The target was the cytochrome c oxidase copper chaperone from Basidiomycota.

Target sequence: MALTPAEASDPKKNPLNPEGLKPCCVCPETKKLRDECFLFNGSNADSSNGSTDACKDVLEAHKACMRSFGFPV

Starting antibody Fv, numbered sequentially along each chain: VH: QVQLQQSGAELVRPGASVTLSCKASGYNFTYLLMHWVKQTPVHGLEWIGTIFPLPDHTAYNQKFKGKAILTAGKSSSTAYMELRSLTSEDSAVYYCTGEKDDATYWGQGTLVTVSA VL: DVVMTQTPLSLPVSLGDQASISCRSSQSLDLSDVNVRLHWYLQKPGQSPNLLIYKVSNRFSGVPDRFSGSGSGTDFTLKISRVEAEDLGVYFCSQLTLLPVTFGGGTKLEIK

Predicted complex (target, then binder):
């Protein structure tokens, strides 16, 4: 019973996502943390030195939140 | 490393409720995807449900809806599971487990014994 | 629900033997861009399950290299190249790719 991203967005097929939120829009709080982390570190992002590693934890948090809604990420 | 410390063993009567706790350390609790798992000799390991503390979203195995209620205390870095209307079928070891970097980390387990 | 079937249920060995444990899922765990979240655990008597292998083939920190995992689709294998006394216990596979999370029934690795 594998759900595609479209099926995971359909509340009739995915009861873990009853509002039918799309991947772009599910988990706004962790998305905000991710976007803020990238904005804060983006002035350093042209360096080869791991600014994406600085945001690793918030990226993982956003993935974790999406998993709790049944998205197969 | 993520460390999960579970509350102690419970001996309870049928019909009562019990709340188990799972305290996380070594990682930001609000970033931790937490699961609860039941272990019995008859059914092996069974996933009860998951909670993500931000925005405090829960998902349940349909088998355990109405039996288990998952909550989280962000300030205490503690996940909770309430088991309601206990019967002998609920006697088991209950684990919390957390996901970080695609790896899983397990608490030590809490034995719940339901006895008249 | 994805059913995970482990074989054998019991695996008697002598120390130093090679051991192989199979885990089969009732449907393919291969999704488009998603890594297969198939994990292996060892549960020793009186302990919680301990992660050995995550995402099919990645050894968890501190796990000896005599443990290896492989597989894809519906068929997954855990191998132990030389069994030591500390490896005895019950092995479980699990899949976390699709909710509900499901577990294999376990394989008891024990001395002949």
């Amino acid at each position: 019973m594998a759900l595609t991203p479209a099926e995971a967005s359909d509340p009739k097929k995915n009861p873990l996502n009853p509002e039918g939120l799309k991947p772009c829009c599910v988990c706004p709080e962790t998305k905000k943390l991710r976007d803020e982390c990238f904005l804060f570190n983006g002035s350093n992002a042209d360096s080869s030195n791991g600014s994406t590693d600085a945001c690793k934890d918030v990226l993982e948090a956003h993935k974790a939140c999406m998993r709790s809604f049944g998205f197969p990420v | 490393q993520v460390q999960l410390q579970q509350s102690g063993a419970e001996l309870v009567r049928p019909g009562a409720s019990v709340t188990l706790s799972c305290k996380a350390s070594g990682y930001n609790f609000t970033y931790l995807l937490m699961h609860w798992v039941k272990q019995t000799p008859v059914h092996g390991l069974e996933w009860i449900g998951t909670i993500f503390p931000l925005p405090d979203h829960t998902a349940y195995n349909q088998k355990f809806k109405g039996k288990a209620i998952l909550t989280a205390g962000k300030s205490s870095s503690t996940a909770y599971m309430e088991l309601r209307s206990l019967t002998s079928e609920d006697s088991a070891v209950y684990y919390c487990t957390g996901e970080k970097d695609d790896a899983t980390y397990w608490g030590q387990g809490t034995l719940v014994t339901v006895s008249a | 629900d994805v059913v995970m079937t482990q074989t054998p249920l019991s695996l008697p060995v002598s120390l130093g033997d090679q051991a192989s444990i199979s885990c089969r899922s009732s449907q393919s765990l291969d999704l488009s861009d998603v890594n297969v979240r198939l994990h292996w655990y060892l549960q020793k008597p009186g302990q919680s399950p301990n992660l050995l292998i995550y995402k099919v083939s990645n050894r968890f920190s501190g796990v000896p290299d005599r443990f290896s995992g492989s597989g894809s689709g519906t068929d997954f294998t855990l191998k132990i190249s030389r069994v030591e006394a500390e490896d005895l216990g019950v092995y479980f596979c699990s899949q976390l790719t699709l909710l509900p999370v499901t577990f294999g029934g376990g394989t008891k690795l024990e001395i002949k």

All structures and outcomes here were predicted by a model, and none was checked in the lab.

Trial 1 combined heavy Y31F in CDR-H1 with light Q27V in CDR-L1. The starting antibody had no reliable placement on the target, so neither old residue had assignable contacts. The pair ranked about the same and was not kept. The placement stayed uncertain, leaving nothing structural to interpret.

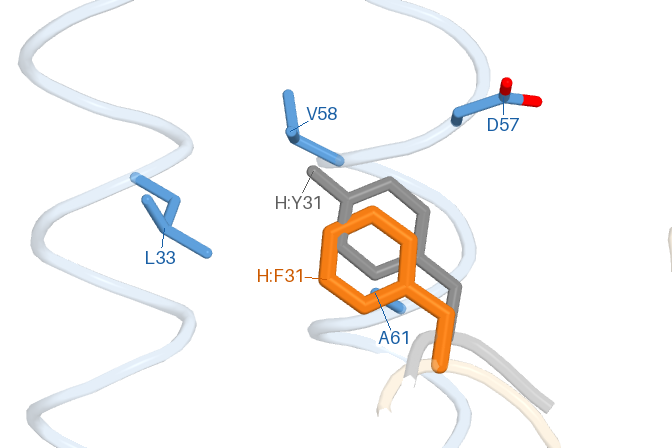
Heavy Y31F beside target Leu33, Asp57, Val58 and Ala61, with the old side chain gray, the new one orange and target residues blue. Here and below, any dashes link polar atoms that lie close in one sampled model; only those that persist from model to model count as bonds in the text.

Trial 2 made light L29W/R37Y in CDR-L1, again with no defined contacts beforehand. The modelled interaction got far stronger, and this became the working design. Light Tyr37 lay against target Arg67 and hydrogen-bonded to target Lys63 and the backbone of Val73, while light Trp29 found no consistent partner. Removing a positive charge opposite a basic patch plausibly helped, although the tryptophan could have contributed by shaping the loop.

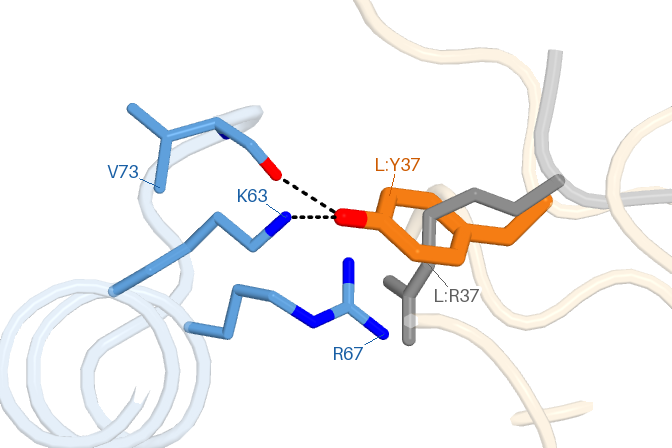
Light R37Y with target Lys63, Arg67 and Val73.

In trial 3, light L99G removed a CDR-L3 side chain that rested on target Leu16. The calculation strongly disfavored it, and it was dropped. The antibody could no longer be placed reliably, perhaps because glycine both gave up a hydrophobic contact and loosened the loop.

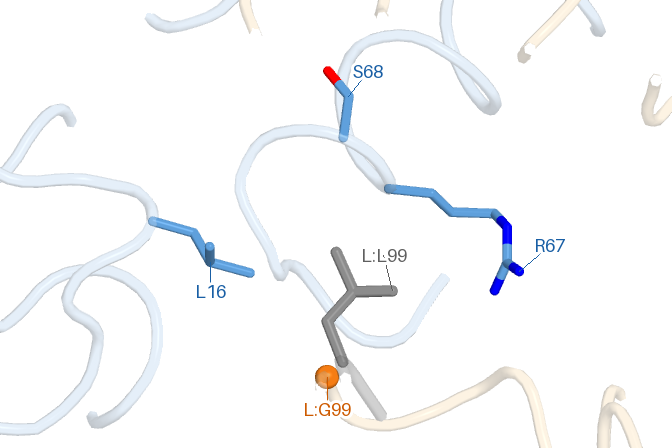
Light L99G, overlaid on the earlier pose, with target Leu16, Arg67 and Ser68.

Trial 4 paired heavy Y27F with light L96K. Heavy Tyr27 in CDR-H1 had grazed target Asp57 and Glu60, and the backbone of light Leu96 in CDR-L3 had hydrogen-bonded to target Arg67. The variant ranked far lower and was discarded. No dependable complex emerged. A lysine near that arginine may have been repelled, but its effect could not be separated from the loss of the tyrosine hydroxyl.

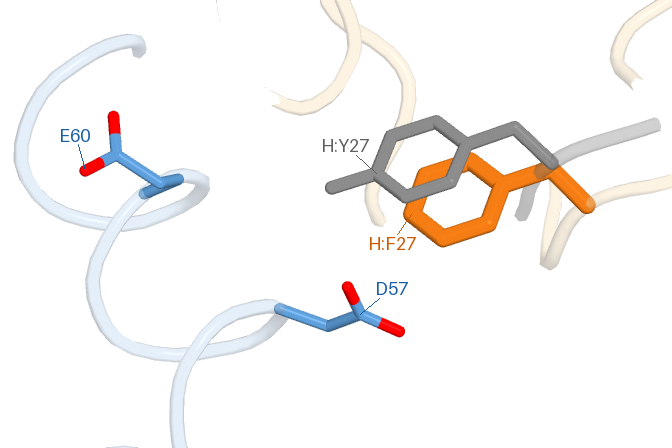
Heavy Y27F with target Asp57 and Glu60.

Trial 5, light L96E/L98V, changed the same leucine along with a CDR-L3 neighbor that touched target Ala2. The ranking hardly moved, so the working design stayed. Light Val98 still touched Ala2, while light Glu96 had no persistent contact. Target Arg67 lost its bond to that backbone but gained one to light Tyr37, so the changes may have roughly cancelled.

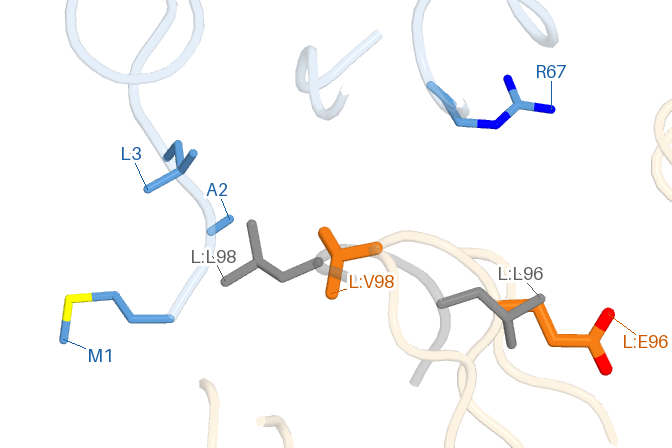
Light L96E/L98V with target Met1, Ala2, Leu3 and Arg67.

Trial 6 brought together heavy Y31W and light D33L/Y37R. Heavy Tyr31 had covered target Leu33, Asp57, Val58 and Ala61, light Asp33 had brushed target Pro72, and light Tyr37 had engaged target Lys63, Arg67 and Val73. The combination was expected to hurt and was rejected. Heavy Trp31 covered the same patch, and light Leu33 made no lasting contact. Light Arg37 lacked the tyrosine's hydrogen bonds and put a positive charge beside target Arg67, making it the likeliest cause.

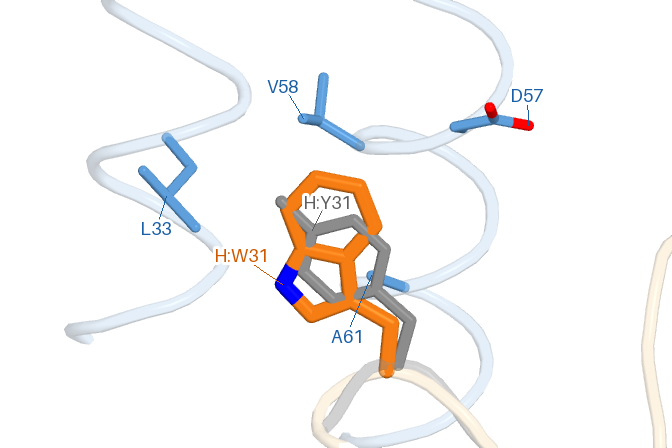
Heavy Y31W with target Leu33, Asp57, Val58 and Ala61.

Trial 7 was heavy H57N/K100R/D101S. Heavy His57 in CDR-H2 had hydrogen-bonded to the backbones of target Leu16 and Ser68 and leaned on Ser68 and Phe69. In CDR-H3, Lys100 had no regular partner, while Asp101 formed a salt bridge with target Lys56 but sat near target Glu60. This set ranked higher and became the working design.

Heavy Asn57 hydrogen-bonded to both backbone and side chain of target Ser68 and kept the Phe69 contact. Heavy Arg100 paired with target Asp57, heavy Ser101 hydrogen-bonded to target Glu60, and heavy Asp102 switched its salt bridge from target Lys63 to Lys56. A less acidic loop probably suited this helix's carboxylates, though no single mutation could be credited.

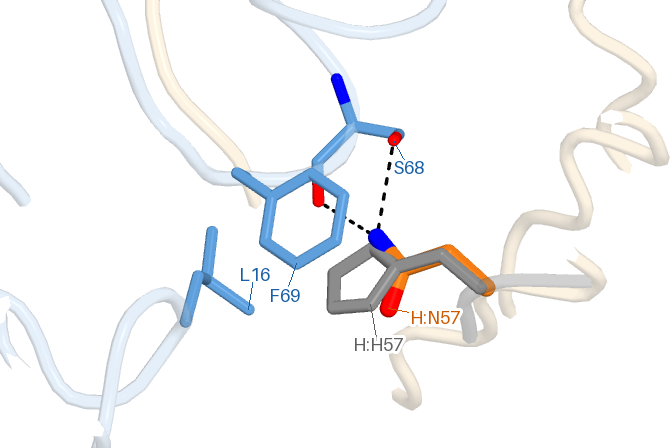
Heavy H57N with target Leu16, Ser68 and Phe69.

Trial 8 tested light V34G, at a CDR-L1 valine that sat against target Pro72. The modelled interaction got weaker, so valine stayed. Glycine made no stable contact, and although light Leu31 now reached Pro72, that apparently did not make up for the lost packing or added flexibility.

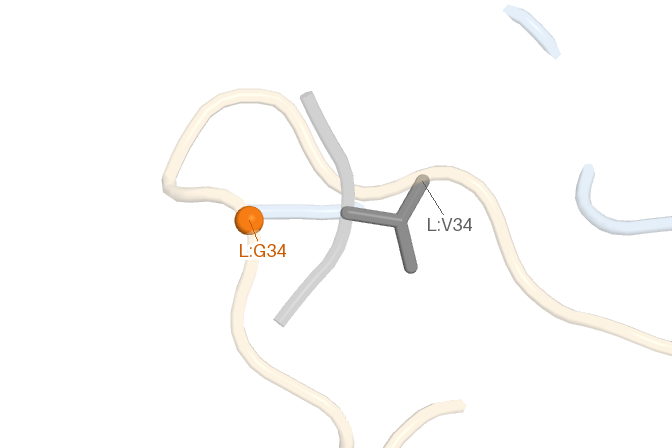
Light V34G, with the old binder overlaid on the new pose and no target residue near enough to draw.

In trial 9, heavy P55G/S101G replaced a CDR-H2 proline that skimmed target Glu29 and Cys65, and the serine bonded to target Glu60. The calculation disfavored the pair, and it was set aside. Heavy Gly55 had no consistent contact, and heavy Gly101 only grazed target Glu60 and Lys63. Lost hydrogen bonds and floppier loops were both plausible costs.

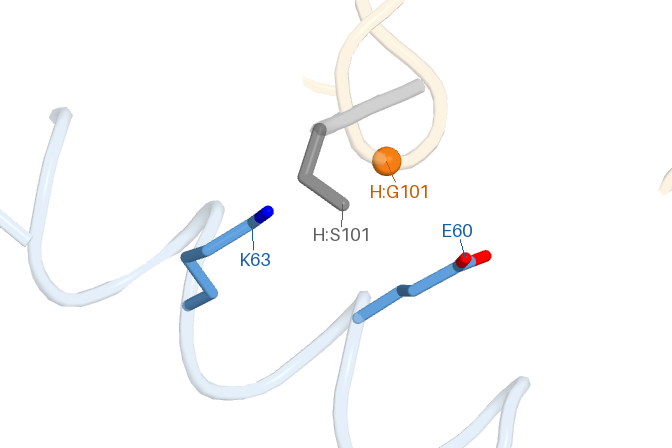
Heavy S101G with target Glu60 and Lys63.

Trial 10 introduced heavy L33M/F52Y. Heavy Leu33 in CDR-H1 had touched target Ala64, and heavy Phe52 in CDR-H2 had nestled among target Thr30, Ala61, Ala64 and Cys65. The result ranked far lower and was not carried forward. Heavy Met33 kept its contact, but heavy Tyr52 touched only target Ala64 and Ser68, and heavy Asn57 lost its bond to the Ser68 backbone. The added hydroxyl may have fitted this largely nonpolar patch poorly, though the methionine could have shared the blame.

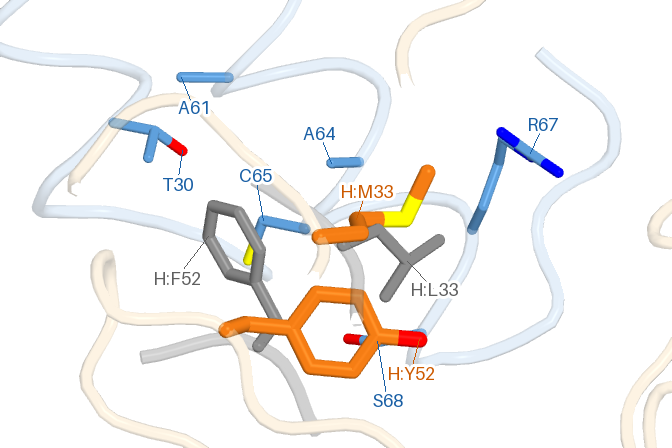
Heavy L33M/F52Y with target Thr30, Ala61, Ala64, Cys65, Arg67 and Ser68.

Trial 11 joined heavy D102L to light S28Q. Heavy Asp102 had formed a salt bridge with target Lys56 while lying near Glu60, and light Ser28 in CDR-L1 had no regular contact. These mutations were expected to hurt badly and were dropped. The complex lost its well-defined arrangement, possibly because leucine could not replace the charge pairing.

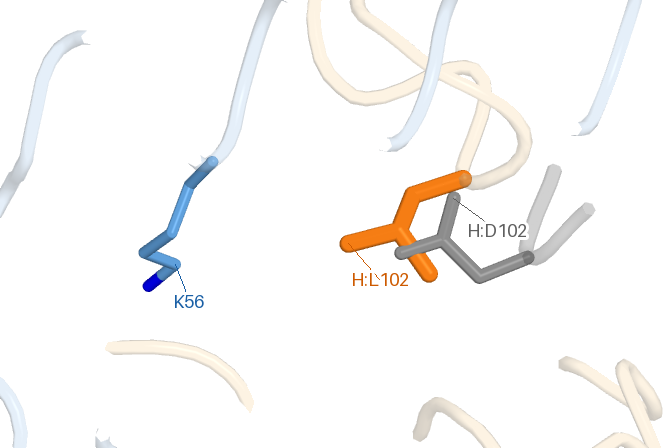
Heavy D102L with target Lys56.

Trial 12 made light Y37D alone. At this stage the tyrosine lay against target Arg67 and hydrogen-bonded to the Val73 backbone. The modelled interaction got much weaker, and tyrosine was retained. The variant had no trustworthy placement. Aspartate might seem a natural partner for arginine, but the site apparently depended on the tyrosine's reach and flat packing surface.

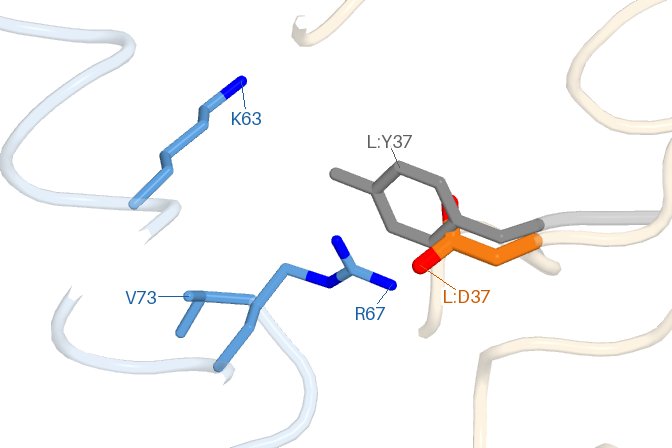
Light Y37D, overlaid on the earlier pose, with target Lys63, Arg67 and Val73.

Trial 13, heavy P55I, returned to the proline in marginal contact with target Glu29 and Cys65. It was favored by the calculation and entered the working design. Heavy Ile55 packed against target Glu29 and Phe69, and light Asn35 gained a backbone hydrogen bond with target Pro72, although heavy Arg100 lost its salt bridge. The larger hydrophobic side chain probably filled space that neither proline nor glycine could.

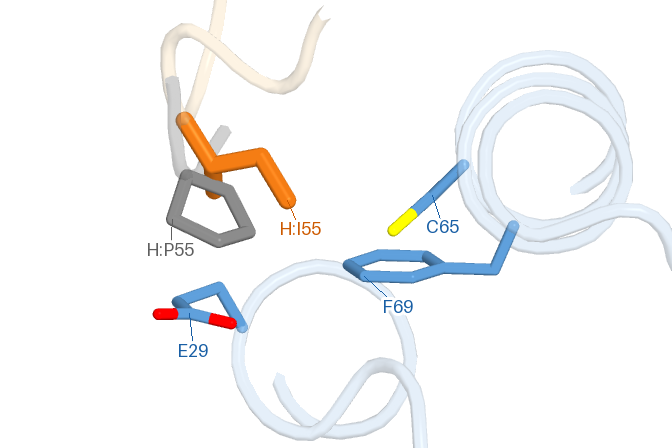
Heavy P55I with target Glu29, Cys65 and Phe69.

Trial 14 was light N35P/L98Y. Besides its backbone bond, light Asn35 in CDR-L1 had touched target Val73, while light Leu98 had rested on target Ala2 and Leu3. The variant ranked higher and became the working design. Light Pro35 packed against target Pro72 and Val73, and light Tyr98 spanned target Ala2 and Pro72. Light Val34 also reached target Pro5, and heavy Arg100 regained its salt bridge to target Asp57. Better packing across the target's two nonpolar ends may have outweighed the lost hydrogen bond, with each mutation's share unknown.

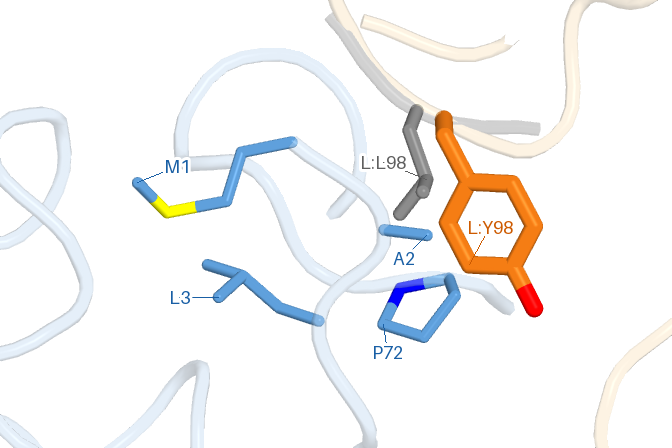
Light L98Y with target Met1, Ala2, Leu3 and Pro72.

Trial 15 combined heavy S101D with light Y37R/Y98L. The serine had bonded to target Glu60, light Tyr37 had held target Arg67 and Val73, and light Tyr98 had touched target Ala2 and Pro72. The calculation heavily disfavored the set, and it was not adopted. Heavy Asp101 gained a salt bridge to target Lys56 but faced Glu60, light Arg37 faced target Arg67, and light Leu98 touched only target Leu3. Like-charge repulsion and reduced packing probably added up.

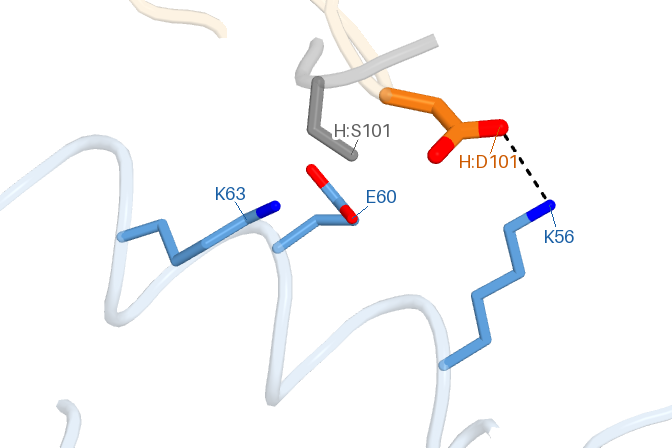
Heavy S101D with target Lys56, Glu60 and Lys63.

The best design overall came from trial 14 and carried heavy P55I/H57N/K100R/D101S and light L29W/N35P/R37Y/L98Y. It ranked far higher than the start and had a confidently predicted interface.

Final design: VH: QVQLQQSGAELVRPGASVTLSCKASGYNFTYLLMHWVKQTPVHGLEWIGTIFPLIDNTAYNQKFKGKAILTAGKSSSTAYMELRSLTSEDSAVYYCTGERSDATYWGQGTLVTVSA VL: DVVMTQTPLSLPVSLGDQASISCRSSQSWDLSDVPVYLHWYLQKPGQSPNLLIYKVSNRFSGVPDRFSGSGSGTDFTLKISRVEAEDLGVYFCSQLTYLPVTFGGGTKLEIK

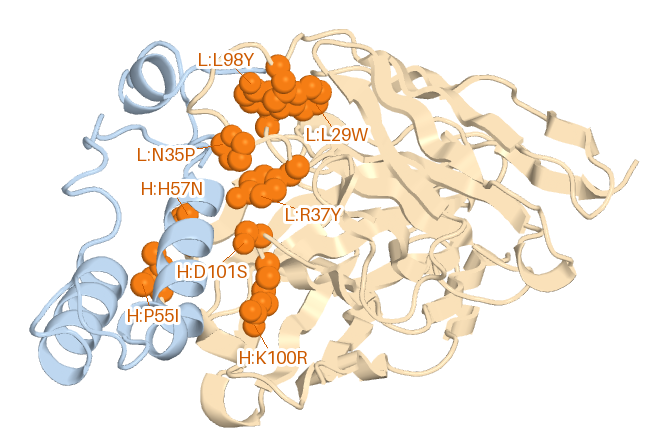
The final complex, with the target pale blue, the binder pale orange and side chains that differ from the start as orange spheres.

For this target, the predictions favored hydrophobic and aromatic cover of the helices: heavy Tyr31 over target Leu33 and Val58, heavy Phe52 on target Ala61, Ala64 and Cys65, and heavy Ile55 against target Phe69. They favored a tyrosine at light 37 for target Arg67 and Val73, a leucine at light 99 for target Leu16, and packing from light Val34, Pro35 and Tyr98 around target Pro72. In the preferred polar arrangement, neutral heavy Asn57 and Ser101 hydrogen-bonded to target Ser68 and Glu60, while heavy Glu99, Arg100 and Asp102 formed salt bridges with target Arg67, Asp57 and Lys56, respectively.

The predictions disfavored glycine in place of packing side chains, and aspartate at light 37. Judging only from combined mutations, they also argued against positive charge beside target Arg67, aspartate at heavy 101, a hydroxyl on heavy Phe52 and loss of the acid at heavy 102.